The target was an acyl dehydratase from Bradyrhizobium.

Target sequence: MLTDHCFKVGQRLTRPGPPLTLQAFTDFGALLGTDAPIHNDAAYAAKTQYGTVISQGPLLLACYETWLCELFGEATWSRTGRLTAKFLDPARIGETVTLEMVVGETVEGRAHFEVRVVCGERLLALGSAAIDLQ

Starting minibinder sequence: MEFTKEQEELLEKIFDFAEKYGLKAIVIPADSPNLPIVESDDPDDRALRNLPKGLYYVSLAGRR

The predicted pose of the binder on its target:
Amino acid sequence: MLTDHCFKVGQRLTRPGPPLTLQAFTDFGALLGTDAPIHNDAAYAAKTQYGTVISQGPLLLACYETWLCELFGEATWSRTGRLTAKFLDPARIGETVTLEMVVGETVEGRAHFEVRVVCGERLLALGSAAIDLQ
Amino acid sequence: MEFTKEQEELLEKIFDFAEKYGLKAIVIPADSPNLPIVESDDPDDRALRNLPKGLYYVSLAGRR
């Protein structure tokens, strides 16, 4: 098998999300051009429906891709991996978020996972990941 | 794979960011079918790149 890990359908995997700091959001935004003021300007963000600075969603996805590379290998992830996400509620500065994956069925050698980003009772993002195990 | 000087400078910044935040950076062609598919009302959540088509790099686990 591609990894030392054996996963059972329904198994829930978790890990902490990235640091949700002004510096992280600013660095990410400068790097990728996702630097709208909602991500880095407290005075601006205070006037929005969120009341505070929020993370870019793709920063959270980078953590999932990192996790999947660690589990299955960079080459396999980059060649065969697929990640989808719907952002439902933003991650706010200073929050602690948890990254979850729930192991789904493996179909014709392709593993599937449900992906969830949560903060306490709030569901911030929902999606899926798939990867070939060969 | 050949990169322009500008692309090489961007890759260096991407790898530096990845190291700082415990991420992996990988180089993926901008037209790869394996780029994440994102749904959001926020355009910045849908922007996986701000570079012209064909120059985009996802800040993920790297190989060289």

Nothing here was measured at the bench: all structures and effects on binding came from computational prediction.

## Mutant 1: L23->R + E39->W

After L23->R + E39->W, the binder was predicted to bind far more loosely, and the starting design was kept. The binder's loop residue L23 had packed against target A62 and C63, while its strand residue E39 had paired, backbone to backbone, with target A85 and F87. The mutant could not be placed reliably, so neither replacement could be singled out.

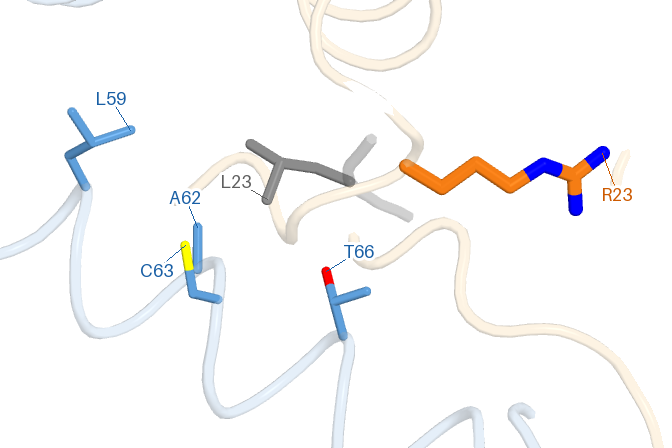
L23->R, laid onto the earlier pose near target L59, A62, C63 and T66, with the old side chain gray, the new one orange and target residues blue. Each close-up shows one of several predicted models, with close polar atoms joined by dashes; only those that persist from model to model count as bonds in the text.

## Mutant 2: K24->R + L60->I

The computed effect of K24->R + L60->I on binding was about neutral, and neither was carried forward. In a binder loop, R24 preserved lysine's salt bridge to target E74 but lost its packing and the backbone hydrogen bond to target T66. The binder's other replaced loop residue, 60, moved from target A62 to the hydrophobic F28 and L32. Gains and losses may have cancelled.

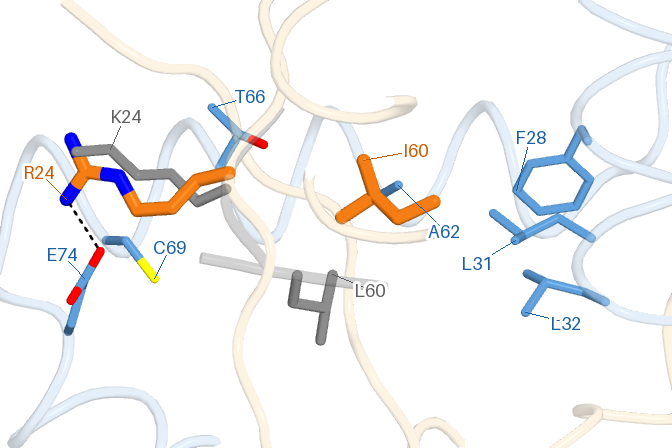
K24->R and L60->I with target F28, L31, L32, A62, T66, C69 and E74.

## Mutant 3: K24->L + S59->W

K24->L + S59->W against the best design so far was a predicted tie, so the starting design stayed. Binder L24 gave up the salt bridge but held the backbone hydrogen bond to target T66 and packed against T66, C69 and E74. On a binder strand, S59 had only grazed target A62, and tryptophan found no lasting contact. The charge at 24 appeared dispensable.

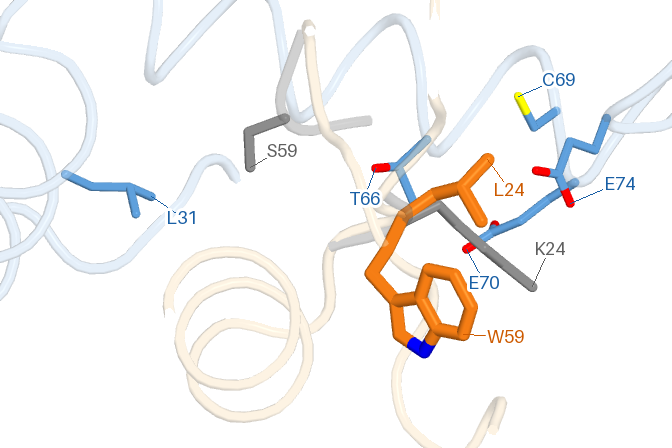
K24->L and S59->W with target L31, T66, C69, E70 and E74.

## Mutant 4: L23->V + E39->D

Of the best design so far and the L23->V + E39->D mutant, the better predicted binder was the former. Both replacements shortened a binder side chain while preserving its character. Valine may not have reached target A62 and C63, and aspartate, which favors strands less than glutamate, may have disturbed the pairing with target A85 and F87. No dependable pose emerged to test either idea.

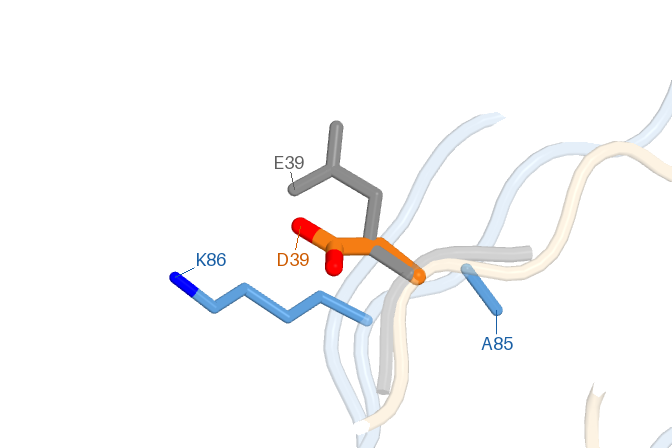
E39->D with target A85 and K86.

## Mutant 5: I37->V + A47->H

Introducing I37->V + A47->H left modelled binding roughly steady, and the pair was dropped. The binder's strand residue 37 stopped packing on target R82 but retained its backbone hydrogen bonds to L83 and A85, which probably mattered more than side-chain size. In the binder's second helix, H47 rested on target G33 and T34, where alanine had only brushed T34, without a net benefit.

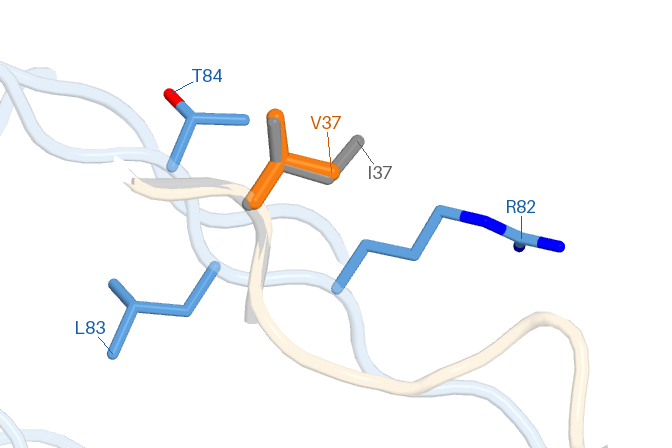
I37->V with target R82, L83 and T84.

## Mutant 6: K24->Y

After K24->Y, the binder was expected to bind much as before, and lysine was kept. Like leucine, tyrosine maintained the backbone hydrogen bond to target T66 and lay against T66, C69 and E74. Added packing may have made up for the missing salt bridge.

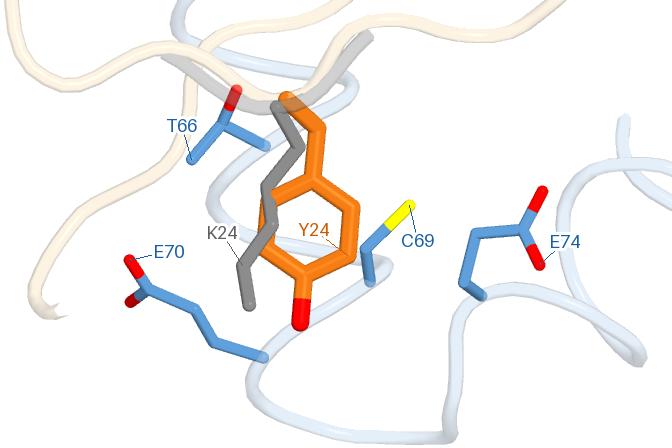
K24->Y with target T66, C69, E70 and E74.

## Mutant 7: L55->K

The predicted effect of L55->K on binding was positive, and this mutant became the best design so far. Neither side chain at this binder loop position had a stable contact with the target, yet the pose shifted. Binder Y21 gained packing on target P19, and binder P36 on target W77. Binder N34 exchanged its hydrogen bonds to the backbone of target S78 and R79 for packing on R79. Any benefit was presumably indirect, as the contacts did not explain how lysine caused the shift.

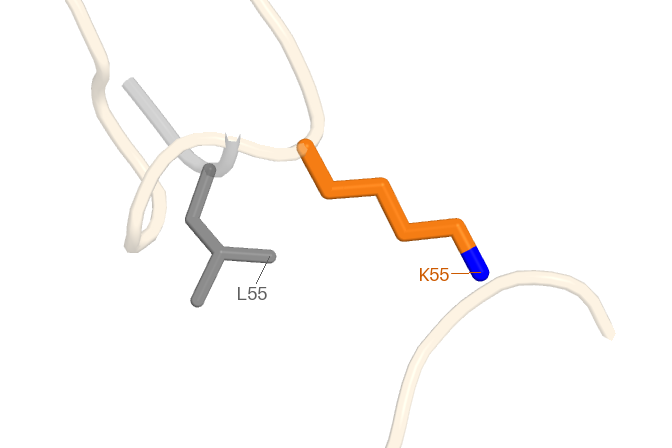
L55->K, with no target residue close enough to be drawn.

## Mutant 8: D44->M + S59->W

Comparing D44->M + S59->W with the best design so far, the predicted advantage went to the existing design. In the shifted pose, the binder's helical D44 had hydrogen-bonded to target H39 and packed on T34 and P58, while binder S59 had hydrogen-bonded to target E65. Methionine merely skimmed T34, and tryptophan lay against target F28 and A62. Trading polar bonds for hydrophobic bulk may have been costly, though neither replacement was isolated.

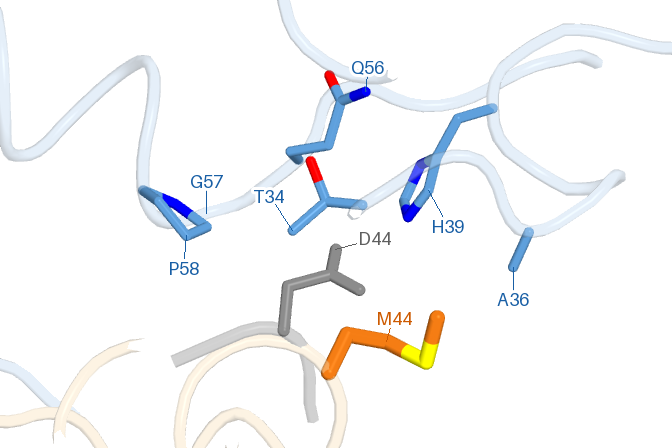
D44->M with target T34, A36, H39, Q56, G57 and P58.

## Mutant 9: P36->Q

Between the best design so far and the P36->Q mutant, the former was modelled as the better binder. Proline, in the loop just before the binder's pairing strand, had packed on target W77 and S78. Glutamine, whose backbone can donate a hydrogen bond, paired with target L83 and A85 instead. The pose moved, with binder I37 leaving target G81 and binder E39 pairing with target F87. Proline may therefore have held the strand in a more favorable register.

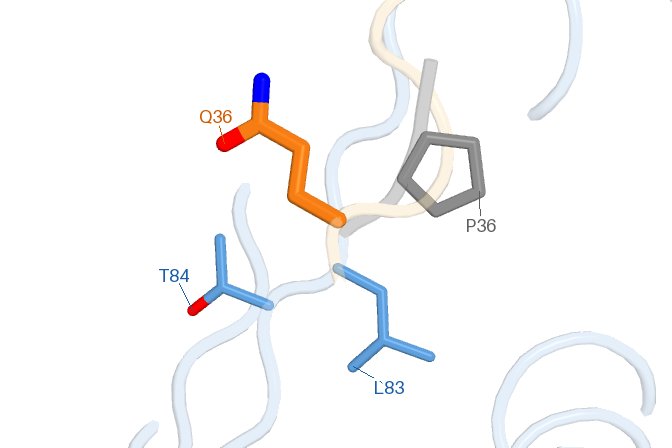
P36->Q near target L83 and T84, with the old binder laid onto the new pose.

## Mutant 10: L51->F

With L51->F introduced, computed binding held about steady, so leucine stayed. Both side chains packed on target L32 from a binder loop, and the larger ring reached no new partner.

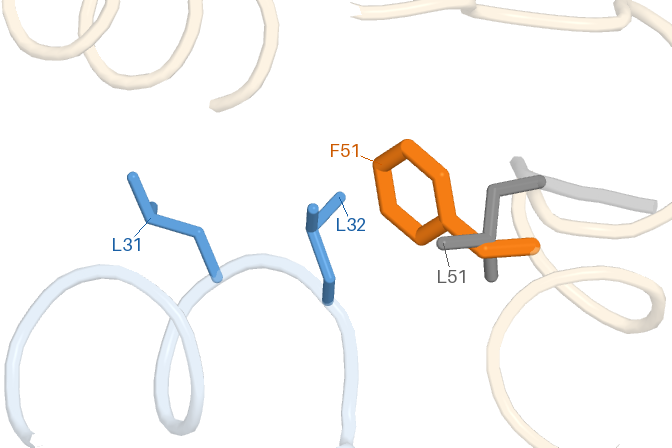
L51->F with target L31 and L32.

## Mutant 11: I26->V + L48->F

After I26->V + L48->F, the binder was predicted to bind more loosely, and both were discarded. Binder strand residue 26 still touched target E74. Binder loop residue L48 had nestled among target F28, L32, T34 and P58, and phenylalanine lost T34. Nearby, binder S40 left target A85, and binder D42 left target G57 and P58. The ring may have crowded this region, but valine could also have contributed.

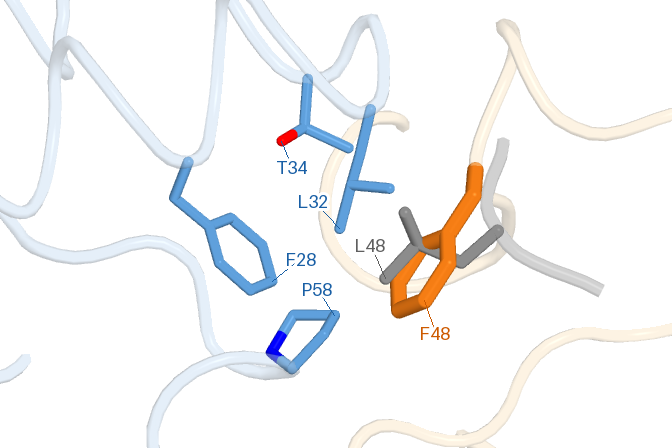
L48->F with target F28, L32, T34 and P58.

## Mutant 12: L23->A

The modelled effect of L23->A on binding was strongly negative, and leucine was retained. Alanine no longer reached target A62 and C63, and the neighboring binder Y21 lost target P19 while gaining D27. This lone replacement suggested that leucine was a hydrophobic anchor for which a methyl group was too small.

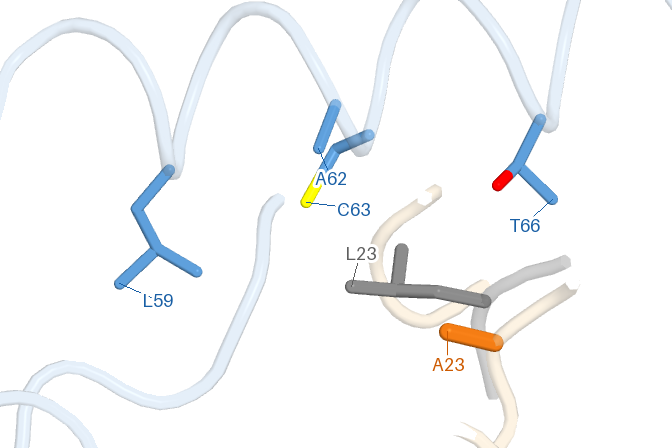
L23->A with target L59, A62, C63 and T66.

## Mutant 13: D45->A + L60->F

For D45->A + L60->F against the best design so far, a large predicted advantage went to the mutant, and both replacements were carried forward. Binder helix residue 45 only grazed target P58 before and after. Binder L60 had packed on target F28 and L32, whereas phenylalanine spanned L32 and A62. Binder I26 also gained packing on target E65 and C69, and binder R49 a hydrogen bond to the backbone of target L31. The ring may have fitted the hydrophobic surface better, or removing an unpaired charge may have helped; the two were not separated.

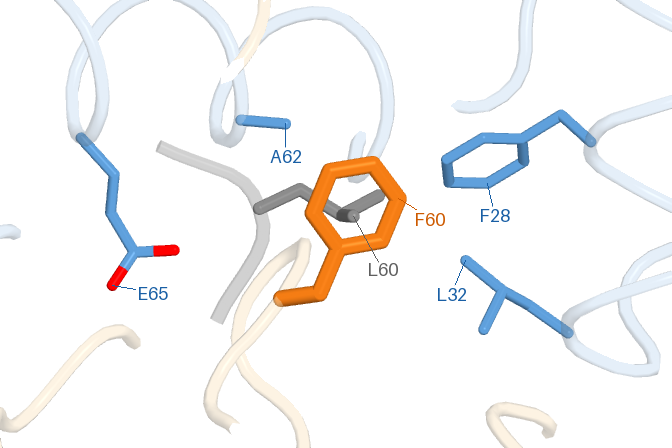
L60->F with target F28, L32, A62 and E65.

## Mutant 14: L35->E + A47->L

Of the best design so far and the L35->E + A47->L mutant, the former was by far the better predicted binder. Binder loop residue 35 stayed at the fringe near target S78, and binder helix residue 47 at the fringe near target L32. The losses lay elsewhere: binder I26 left target E65, binder L48 left target T34, and binder R49 lost its bond to target L31. The replaced residues' own faint contacts did not account for so large a drop.

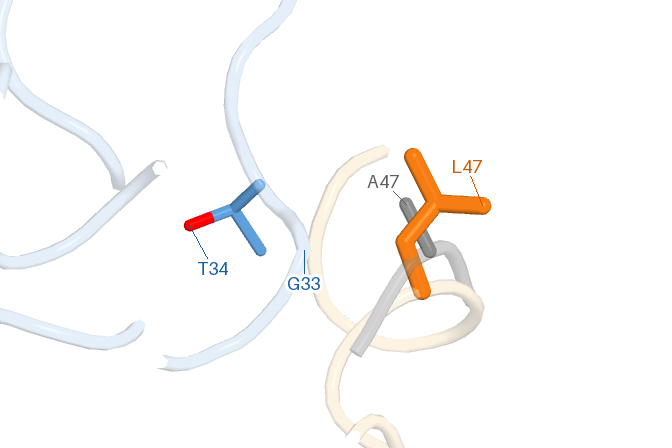
A47->L with target G33 and T34.

## Mutant 15: E39->K + L48->I

Introducing E39->K + L48->I gave much looser predicted binding, so neither was adopted. In the best design so far, binder E39 formed a salt bridge with target R82. Lysine preserved the backbone pairing with target L83 and A85 but put a positive charge beside that arginine. Binder I48 exchanged target T34 for F28. Charge repulsion was a plausible cause, although isoleucine may have shared the responsibility.

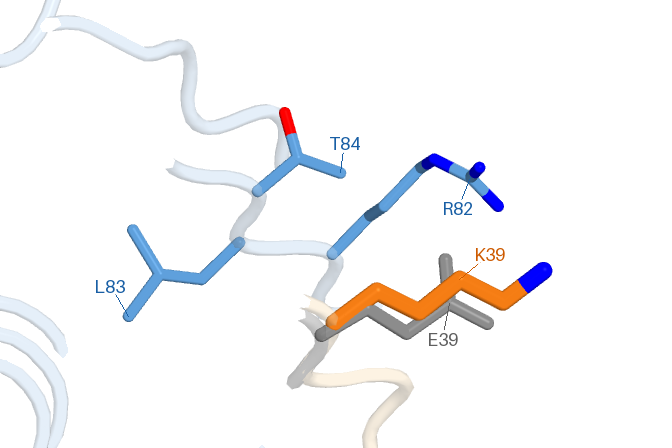
E39->K with target R82, L83 and T84.

## Mutant 16: L23->R

After L23->R alone, the binder was expected to bind far more loosely, and leucine again stayed. Arginine made only glancing contact with target P18, L59, A62, C63 and T66. Binder F17 lost target L59, and binder Y21 lost target P19. This largely nonpolar site seemed to accept a long, charged side chain as poorly as a very small one.

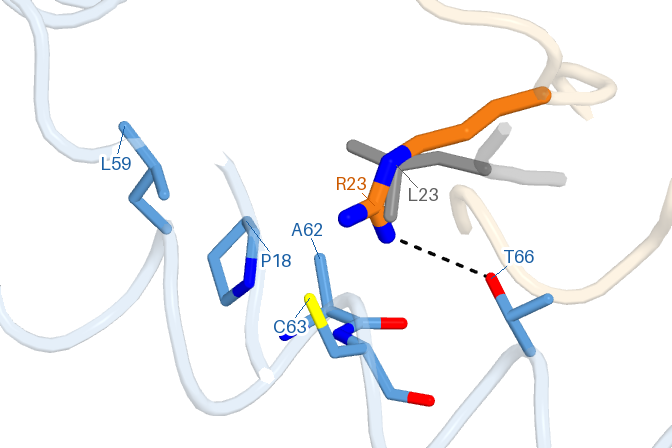
L23->R with target P18, L59, A62, C63 and T66.

## Mutant 17: I28->M + L35->N

The computed effect of I28->M + L35->N on binding was strongly negative, and both were rejected. Binder strand residue I28 had packed on target S78, which methionine failed to hold, while binder residue 35 remained marginal. Binder I26 also lost target E65 and C69, and binder V38 lost target L61. Both mutants with a polar residue at 35 fared badly, hinting that leucine supported the binder's own structure, but each carried another replacement.

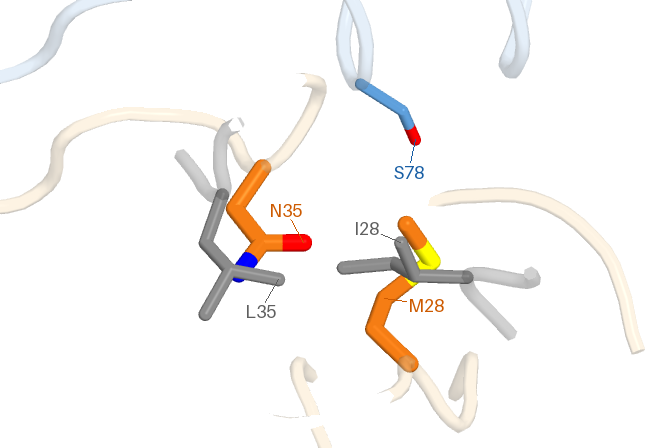
I28->M and L35->N near target S78, with the old binder laid onto the new pose.

## The final design and what the predictions favor

The best design overall was mutant 13, carrying D45->A + L55->K + L60->F. It was predicted to bind far better than the start, with a confidently modelled interface.

Final sequence: MEFTKEQEELLEKIFDFAEKYGLKAIVIPADSPNLPIVESDDPDARALRNLPKGKYYVSFAGRR

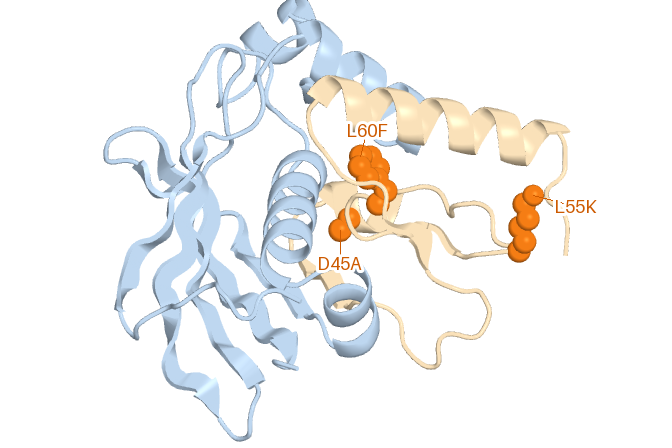
The whole final complex, with the target pale blue, the binder pale orange and side chains that differ from the start as orange spheres.

The predictions favored hydrophobic packing on the target's helices. The clearest case was leucine at binder 23, against target A62 and C63. Binder F17, L48 and F60 covered the surface around target F28, L31, L32, P58 and A62, although F17 was never varied and F60 arrived together with A45. Lysine at binder 55 seemed to help from outside the interface.

They also favored backbone pairing of binder residues 37 to 41 with the target's 81 to 87 stretch, preceded by proline at binder 36. The preferred designs had glutamate at binder 39 facing target R82, and D44 and S59 hydrogen-bonding to target H39 and E65. Binder positions 24 and 51 tolerated the alternatives tried.

The replacements to avoid, on these predictions, were alanine or arginine at binder 23 and glutamine at 36. Evidence from paired replacements also argued, less firmly, against a positive charge at 39, a polar residue at 35, and giving up I28, D44 or L48.